# Mutating an antibody Fv against a DUF5655 protein

The target is a DUF5655 domain-containing protein from Spirochaetia.

Target sequence: MDIQTFFASFPESYKIYLVVNEVIDALGPSVVQITTSQIRYTASHHFAYLWIPGRYQKGRVAPLVLSIPLPYVDATVEWKEVVEVSPKVFMHHKELWTSSDLDHRLVHILRSSYAQ

Starting heavy (HC) and light (LC) chains, each numbered sequentially: VH: DVQLQESGPSLVKPSQTLSLTCSVTGDSSNIPRWSWIRKFPGNRLEYMGYVIADHLPFYNPSLKSRISITRDTSKNQYYLDLNSVTTEDTATYYCANGSLVYWGQGTLVTVSA VL: DIVLTQSPATLSVTPGNSVSLSCRASQSVSIALHWYQQKSHESPRLLIKYASELESGIPSRFRGRGRGTRFRLSINSVETEDFGMYFCQQRFSLEYTFGGGTKLEIK

Predicted complex (target, then binder):
């Protein structure tokens, strides 16, 4: 599956994705894998995920969610949800309603995950 | 395709602020990162910094106290401000996109008393 | 700062011969090393991204290789249009840096 197909029915999600993708590209080299449900970014480990809530839910939902695995629970960002998905792996979910929701704090967390 | 054009003064006095504009034409809706690069006499290239969207700048630490890069998406323009210039800031200044595939033609700026 | 040292500074070659340009990084940059060409009075042109990936529209006579601290750009059978400056650039650190360049000139 390619990027165009993933976002075909979600133009507002695509606009936010472009900014997130550039921030992730600025971190350094990574491999992108796209499934029907998500975009996964991998370097030394899987460090970021993007997915579209509107694909599964109706009504007013965020255009895009950025999910970041960390070996600890971060308290510096206001997360939608933090879930321990396996021992010592905490998935941090951030709703992105606009590209402005990707701020310097969130970029710092992305960099921390990339560097793990 | 996308075209970039630098504009601004070609001569600036020491201690002044160098201000340049990059005007973008063509379809730039899919290009969220914009960069400034300069080439000194003697062919040395320096990456000055970028802005992503209109709110996520990064600056080369050697310039961090003097540089500002901003973007006005409504005008398809982005800007370089470099404060307190010296003759060592004489260079050809380029704007470019984040992947450094699209470049402006460059503009020579001379810093001279 | 990650310093990129390019060698040689100048390389004279007869068209039709092959050449190899070196870029050495002061610390590992993994594969985040890119190559640019700049001809007189032109803007830089991306040739190779991520050490070995040929940019769209670049002739296959250009090839990149390397990982870590040692990288090479090869030009198989140099053509007259290939003369000019060649720069390596790393994007591993947040402080992107360029090498000092290699001038490729006619012998």
């Amino acid at each position: 599956m390619d990027i165009q197909t993933f976002f075909a029915s979600f133009p507002e999600s695509y606009k936010i994705y472009l900014v997130v993708n550039e921030v992730i590209d600025a971190l350094g080299p990574s491999v992108v894998q796209i499934t029907t449900s998500q975009i996964r970014y991998t370097a030394s480990h899987h460090f970021a995920y993007l997915w579209i809530p509107g694909r599964y839910q109706k009504g007013r939902v965020a255009p895009l969610v950025l999910s970041i695995p960390l070996p600890y629970v971060d308290a510096t960002v206001e997360w939608k949800e933090v879930v321990e998905v396996s021992p010592k792996v905490f998935m941090h979910h951030k709703e992105l309603w606009t590209s402005s929701d990707l701020d310097h704090r969130l970029v710092h967390i992305l960099r921390s995950s990339y560097a793990q | 395709d996308v075209q970039l054009q630098e504009s601004g003064p070609s001569l600036v006095k020491p201690s002044q602020t160098l201000s340049l504009t990059c005007s973008v034409t063509g379809d730039s809706s899919n290009i969220p990162r914009w960069s400034w690069i300069r080439k000194f006499p003697g062919n040395r290239l320096e990456y000055m910094g970028y802005v992503i969207a209109d709110h996520l700048p990064f600056y080369n630490p050697s310039l961090k106290s003097r540089i500002s890069i901003t973007r006005d998406t409504s005008k398809n323009q982005y800007y370089l401000d470099l404060n307190s210039v010296t003759t060592e800031d004489t260079a050809t200044y380029y704007c470019a996109n984040g992947s450094l595939v699209y470049w402006g033609q460059g503009t020579l700026v001379t810093v001279s008393a | 700062d990650i310093v990129l040292t390019q060698s040689p500074a100048t390389l004279s070659v007869t068209p039709g011969n092959s050449v190899s340009l070196s870029c050495r990084a002061s610390q590992s940059v993994s594969i985040a090393l890119h190559w640019y060409q700049q001809k007189s009075h032109e803007s830089p042109r991306l040739l190779i991204k991520y050490a070995s990936e040929l940019e769209s529209g670049i002739p296959s006579r250009f090839r990149g290789r390397g990982r870590g601290t040692r990288f090479r750009l090869s030009i198989n059978s140099v053509e007259t249009e290939d003369f000019g400056m060649y720069f390596c650039q790393q994007r591993f650190s947040l402080e992107y840096t360029f090498g000092g360049g290699t001038k490729l000139e006619i012998k």

All structures and binding effects here are predicted by computation, not measured in a laboratory.

## Round 1

What does HC p.Pro32Leu, in CDR-H1, do to the starting design?

Prediction: The calculation favors it, and it becomes the parent. Leucine meets the same helical target residues as proline (Leu18, Val19 and Glu22), perhaps fitting them better. Elsewhere, HC His55 reaches target Ser99 and the HC Pro57 backbone hydrogen-bonds to target His104, while HC Asn30, LC Ala32 and LC Tyr50 give up contacts.

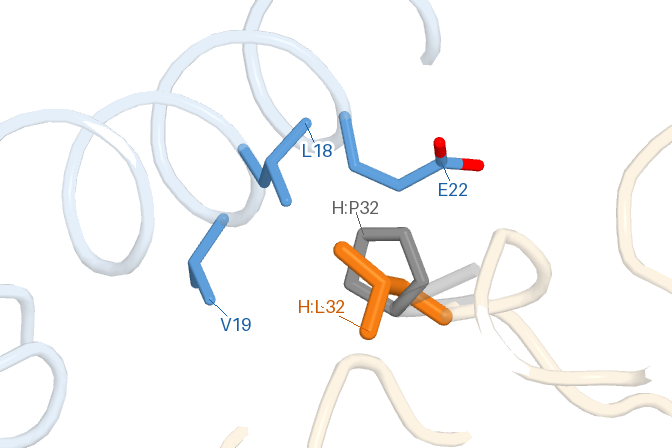
HC p.Pro32Leu beside target Leu18, Val19 and Glu22, with the old side chain gray, the new one orange and target residues blue. Dashes in these pictures mark polar contacts in a single prediction; the text goes by what most predictions agree on, which may be fewer bonds.

## Round 2

How does LC p.Ala32Gly/p.Phe92Tyr fare?

Prediction: The pair comes out ahead and is carried forward. In CDR-L1, Gly32 grazes target Pro29, where alanine had no stable contact. In CDR-L3, Tyr92 brushes target Leu27 and Tyr114 instead of Leu27 and Arg111. HC Tyr50 also gains contact with target Ala26. These small shifts do not clearly explain the gain, and neither mutation can be credited alone.

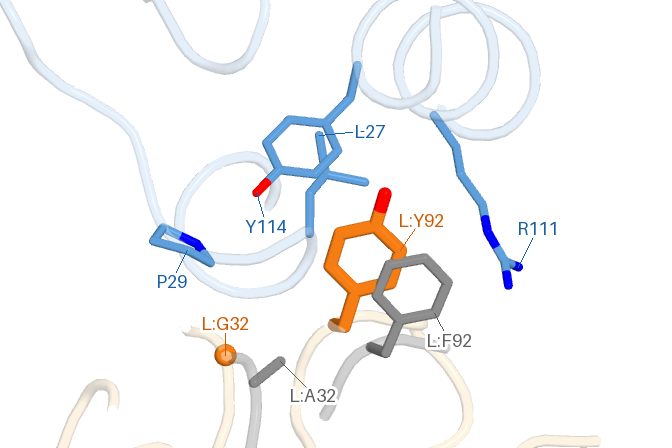
LC p.Ala32Gly/p.Phe92Tyr with target Leu27, Pro29, Arg111 and Tyr114.

## Round 3

What follows from LC p.Tyr96His, in CDR-L3?

Prediction: It is predicted to bind worse, so the parent stays. Tyrosine hydrogen-bonds to the backbone of target Ala26, whereas histidine only skims that residue, probably because it is shorter. CDR-H2 also loses contacts with target His104.

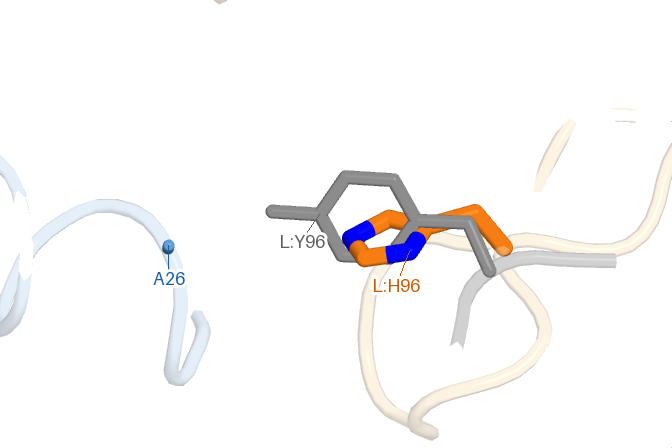
LC p.Tyr96His with target Ala26.

## Round 4

How does HC p.Tyr50Trp/LC p.Leu94Gln compare with the parent?

Prediction: It is disfavored and set aside. Either ring at HC position 50, in CDR-H2, rests on target Ala26. In CDR-L3, Gln94 adds a hydrogen bond to target Arg111 but gives up leucine's packing against target Ala26 and Leu27. Some HC contacts with target Glu22 and His104 also go. Lost nonpolar packing may outweigh the new bond, though the tryptophan could share the blame.

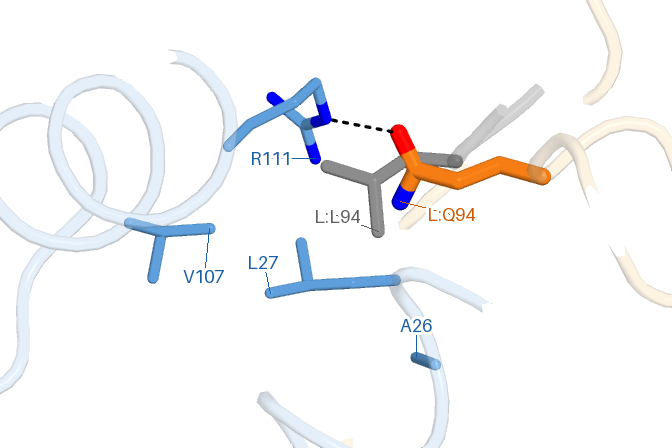
LC p.Leu94Gln with target Ala26, Leu27, Val107 and Arg111.

## Round 5

What is the effect of HC p.Ala53Val/p.Leu56Ile, both in CDR-H2?

Prediction: This pair falls behind the parent. HC Val53 touches target Val19 as alanine did. HC Ile56 lies against target Val23 and Leu102, whereas leucine covered Asp103, His104 and Val107, and neighboring HC Pro57 and Phe58 lose contacts there too. Both new side chains branch near the backbone, which may suit this loop poorly.

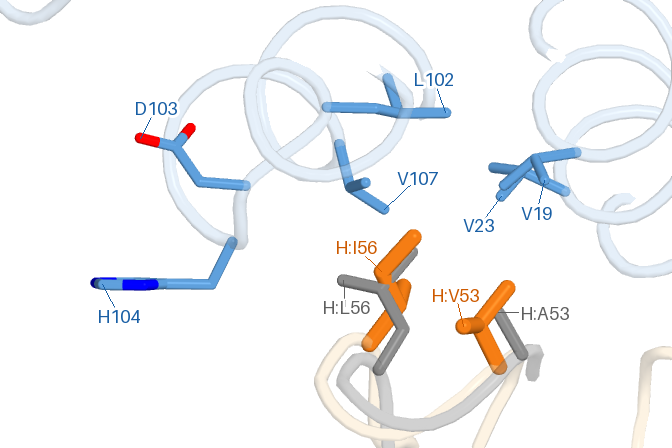
HC p.Ala53Val/p.Leu56Ile with target Val19, Val23, Leu102, Asp103, His104 and Val107.

## Round 6

What happens with LC p.Tyr50Thr, in CDR-L2?

Prediction: Worse binding is expected, and the parent is kept. The tyrosine lies against target Pro29, a common pairing of aromatic and proline rings. Threonine makes no lasting contact, presumably for lack of reach. HC contacts with target His104 and Val107 are also lost.

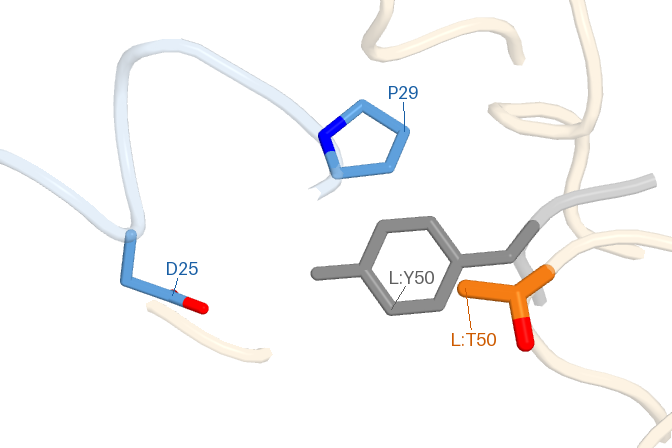
LC p.Tyr50Thr with target Asp25 and Pro29.

## Round 7

How does the design respond to HC p.Arg33Val, in CDR-H1?

Prediction: The mutation is strongly disfavored and is dropped. Arginine forms salt bridges with target Glu22 and Asp25 and packs against target Glu22 and Ala26. Short, uncharged valine cannot pair with those acids, a likely cause, but the variant has no reliable modelled placement from which to read contacts.

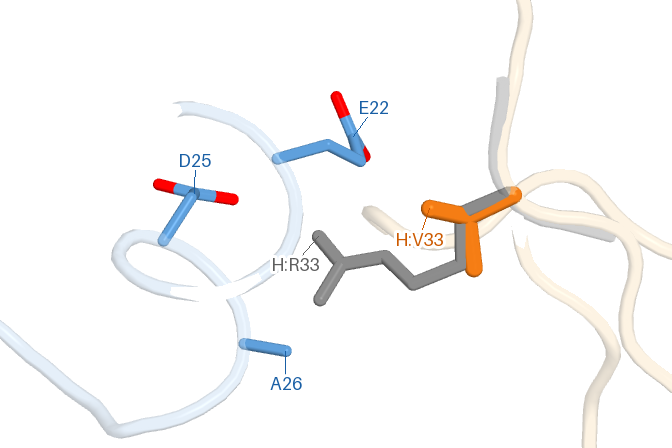
HC p.Arg33Val laid onto the parent's pose, with target Glu22, Asp25 and Ala26.

## Round 8

Where does HC p.His55Lys, in CDR-H2, leave the design?

Prediction: It comes out far behind, so the parent stands. Histidine hydrogen-bonds to the backbone of target Ser99 and Leu102 and sits against target Ser99 and Ser100. With lysine, the complex cannot be modelled with confidence. A flexible, charged chain may be a poor substitute for a compact polar ring here.

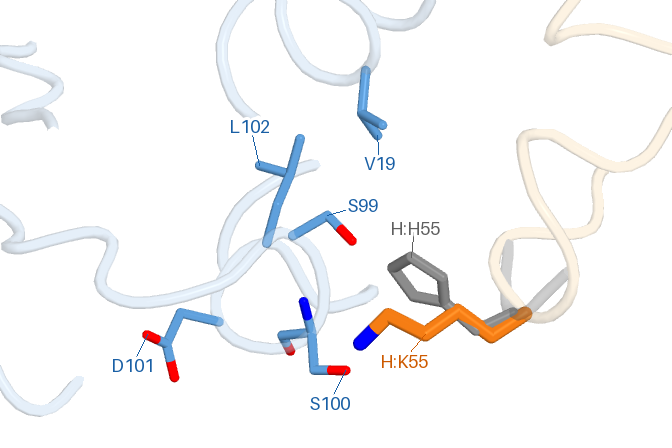
HC p.His55Lys with target Val19, Ser99, Ser100, Asp101 and Leu102.

## Round 9

What does HC p.Pro57Lys do in the same loop?

Prediction: It is about level with the parent and is not adopted. Proline's packing against target His104 goes, but the hydrogen bond survives, since it uses the binder's backbone. LC Tyr50 gains contact with target Gly28, while some packing at target Ala26 and Leu27 is lost. The proline ring itself appears dispensable.

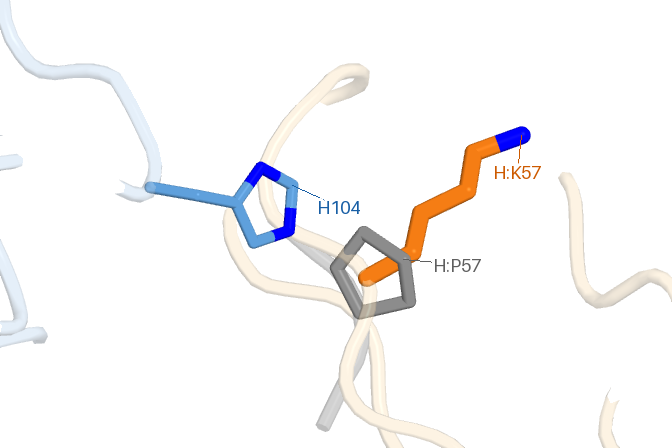
HC p.Pro57Lys with target His104.

## Round 10

How does the calculation treat HC p.Tyr50Phe/LC p.Tyr96Arg?

Prediction: It heavily disfavors the pair, which is discarded. Like the tyrosines they replace, HC Phe50 contacts target Ala26 and LC Arg96 bonds to its backbone, so these contacts do not explain the drop. Elsewhere, HC contacts with target Val19 and His104 disappear. The added charge or a missing hydroxyl might shift the fit.

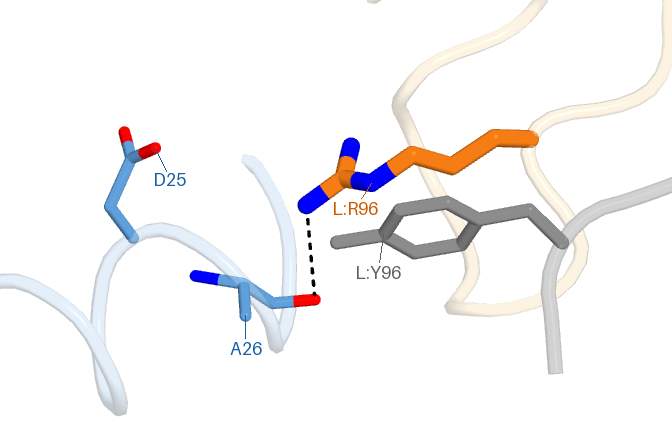
LC p.Tyr96Arg with target Asp25 and Ala26.

## Round 11

What comes of HC p.Leu56Trp/LC p.Leu94Gln?

Prediction: The variant is predicted to bind far worse, and the parent remains. HC Leu56 had covered target Asp103, His104 and Val107, and LC Leu94 target Ala26, Leu27 and Arg111. No trustworthy arrangement emerges for their replacements. The same glutamine featured in the milder setback of round 4, suggesting that tryptophan is too bulky at HC position 56, although it is not tested alone.

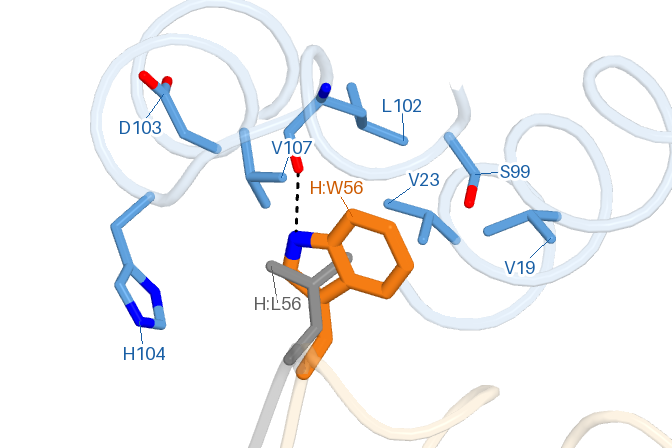
HC p.Leu56Trp with target Val19, Val23, Ser99, Leu102, Asp103, His104 and Val107.

## Round 12

How does HC p.Arg33Tyr/LC p.Glu95Asp turn out?

Prediction: It trails the parent by a wide margin and is not kept. Its position on the target is uncertain. LC Glu95, in CDR-L3, had no consistent target contact, so losing the HC Arg33 salt bridges to target Glu22 and Asp25 is the likelier cause, in line with round 7.

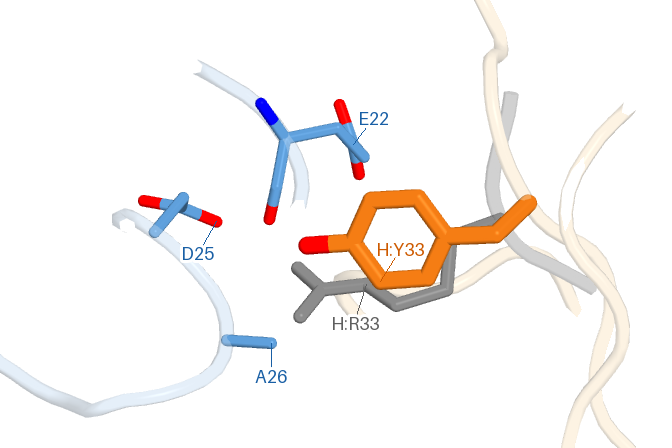
HC p.Arg33Tyr laid onto the parent's pose, with target Glu22, Asp25 and Ala26.

## Round 13

What is expected of LC p.Gly32Asp/p.Ser93Asn?

Prediction: The calculation disfavors it, leaving the parent in place. LC Asp32 settles against target Pro29, which glycine only grazed, but Asn93 in CDR-L3 loses serine's faint contacts with target Ala26 and Arg111. LC Leu94 also leaves target Ala26, and HC Pro57 leaves target His104. Either larger side chain might nudge the binder out of position.

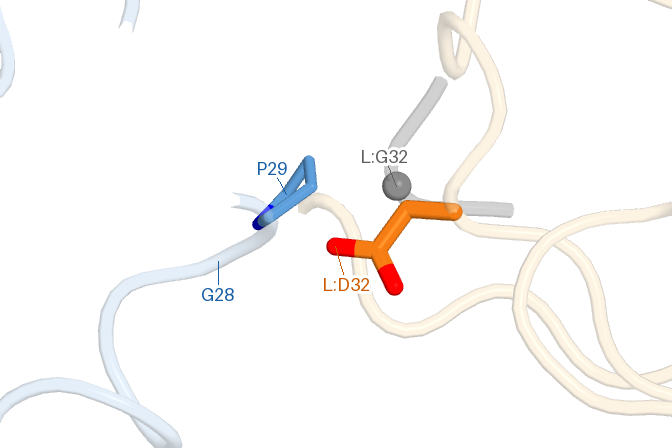
LC p.Gly32Asp with target Gly28 and Pro29.

## Round 14

What is the effect of LC p.Ser93Gly?

Prediction: It is predicted to bind far better and becomes the parent. Where serine made only glancing contacts, the glycine backbone hydrogen-bonds to the backbone of target Leu27 and to target Arg111. Adjacent LC Tyr92 now packs against target Pro29. With no side chain and more backbone freedom, glycine probably lets CDR-L3 approach the end of the target helix more closely.

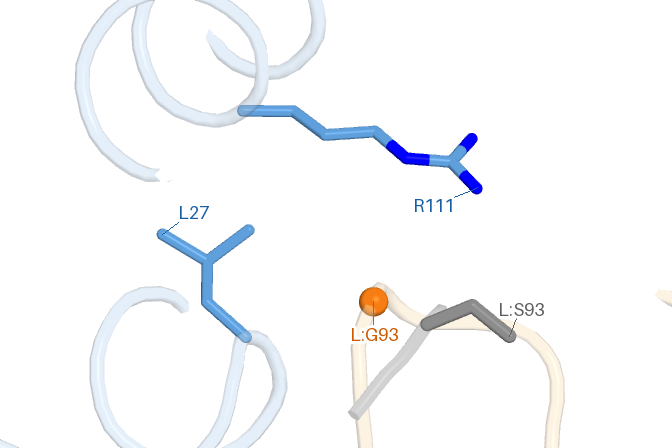
LC p.Ser93Gly with target Leu27 and Arg111.

## Round 15

How does HC p.His55Tyr compare with the parent?

Prediction: The two come out about even, and the parent is retained. Tyrosine keeps histidine's hydrogen bonds to the backbone of target Ser99 and Leu102, and packs against target Val19 and Ser100 instead of Ser99 and Ser100. HC Leu56 loses contact with target Val107. Set beside the lysine result, this suggests the site accepts a ring that can hydrogen-bond.

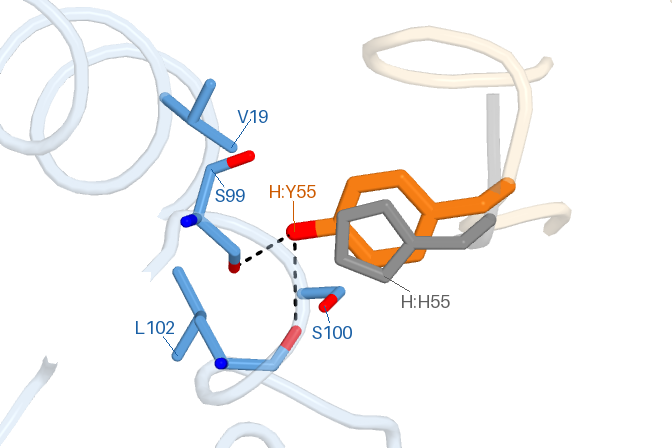
HC p.His55Tyr with target Val19, Ser99, Ser100 and Leu102.

## The resulting design

The best design combines HC p.Pro32Leu with LC p.Ala32Gly/p.Phe92Tyr/p.Ser93Gly. It is predicted to bind far better than the start, with a confidently modelled interface.

Final sequence: VH: DVQLQESGPSLVKPSQTLSLTCSVTGDSSNILRWSWIRKFPGNRLEYMGYVIADHLPFYNPSLKSRISITRDTSKNQYYLDLNSVTTEDTATYYCANGSLVYWGQGTLVTVSA VL: DIVLTQSPATLSVTPGNSVSLSCRASQSVSIGLHWYQQKSHESPRLLIKYASELESGIPSRFRGRGRGTRFRLSINSVETEDFGMYFCQQRYGLEYTFGGGTKLEIK

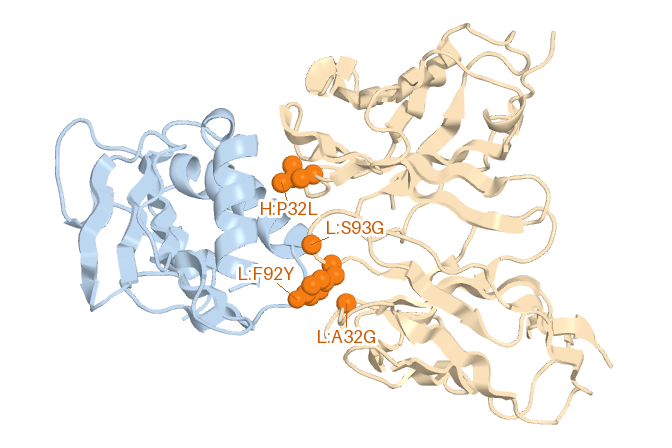
The whole final complex, with the target pale blue, the binder pale orange and side chains that differ from the start as orange spheres.

## What this target wants from a binder

Along the target helix spanning Leu18 to Leu27, the predictions favor leucine at HC position 32 and arginine at HC position 33, the latter pairing with target Glu22 and Asp25. Near the helix's end, they favor glycine at LC position 93 for backbone hydrogen bonds, supported by nonpolar LC Leu94 and the long reach of LC Tyr50 and Tyr96.

Across target Ser99 to Val107, they favor a hydrogen-bonding ring, histidine or tyrosine, at HC position 55 and leucine at HC position 56, with HC Phe58 packing alongside. HC position 57 bonds through its backbone and tolerates lysine.

The predictions argue most strongly against removing HC Arg33 or putting lysine at HC position 55, and also against shortening LC Tyr50 or Tyr96. Evidence from paired mutations is less certain, but warns against isoleucine or tryptophan at HC position 56, glutamine at LC position 94 and arginine at LC position 96.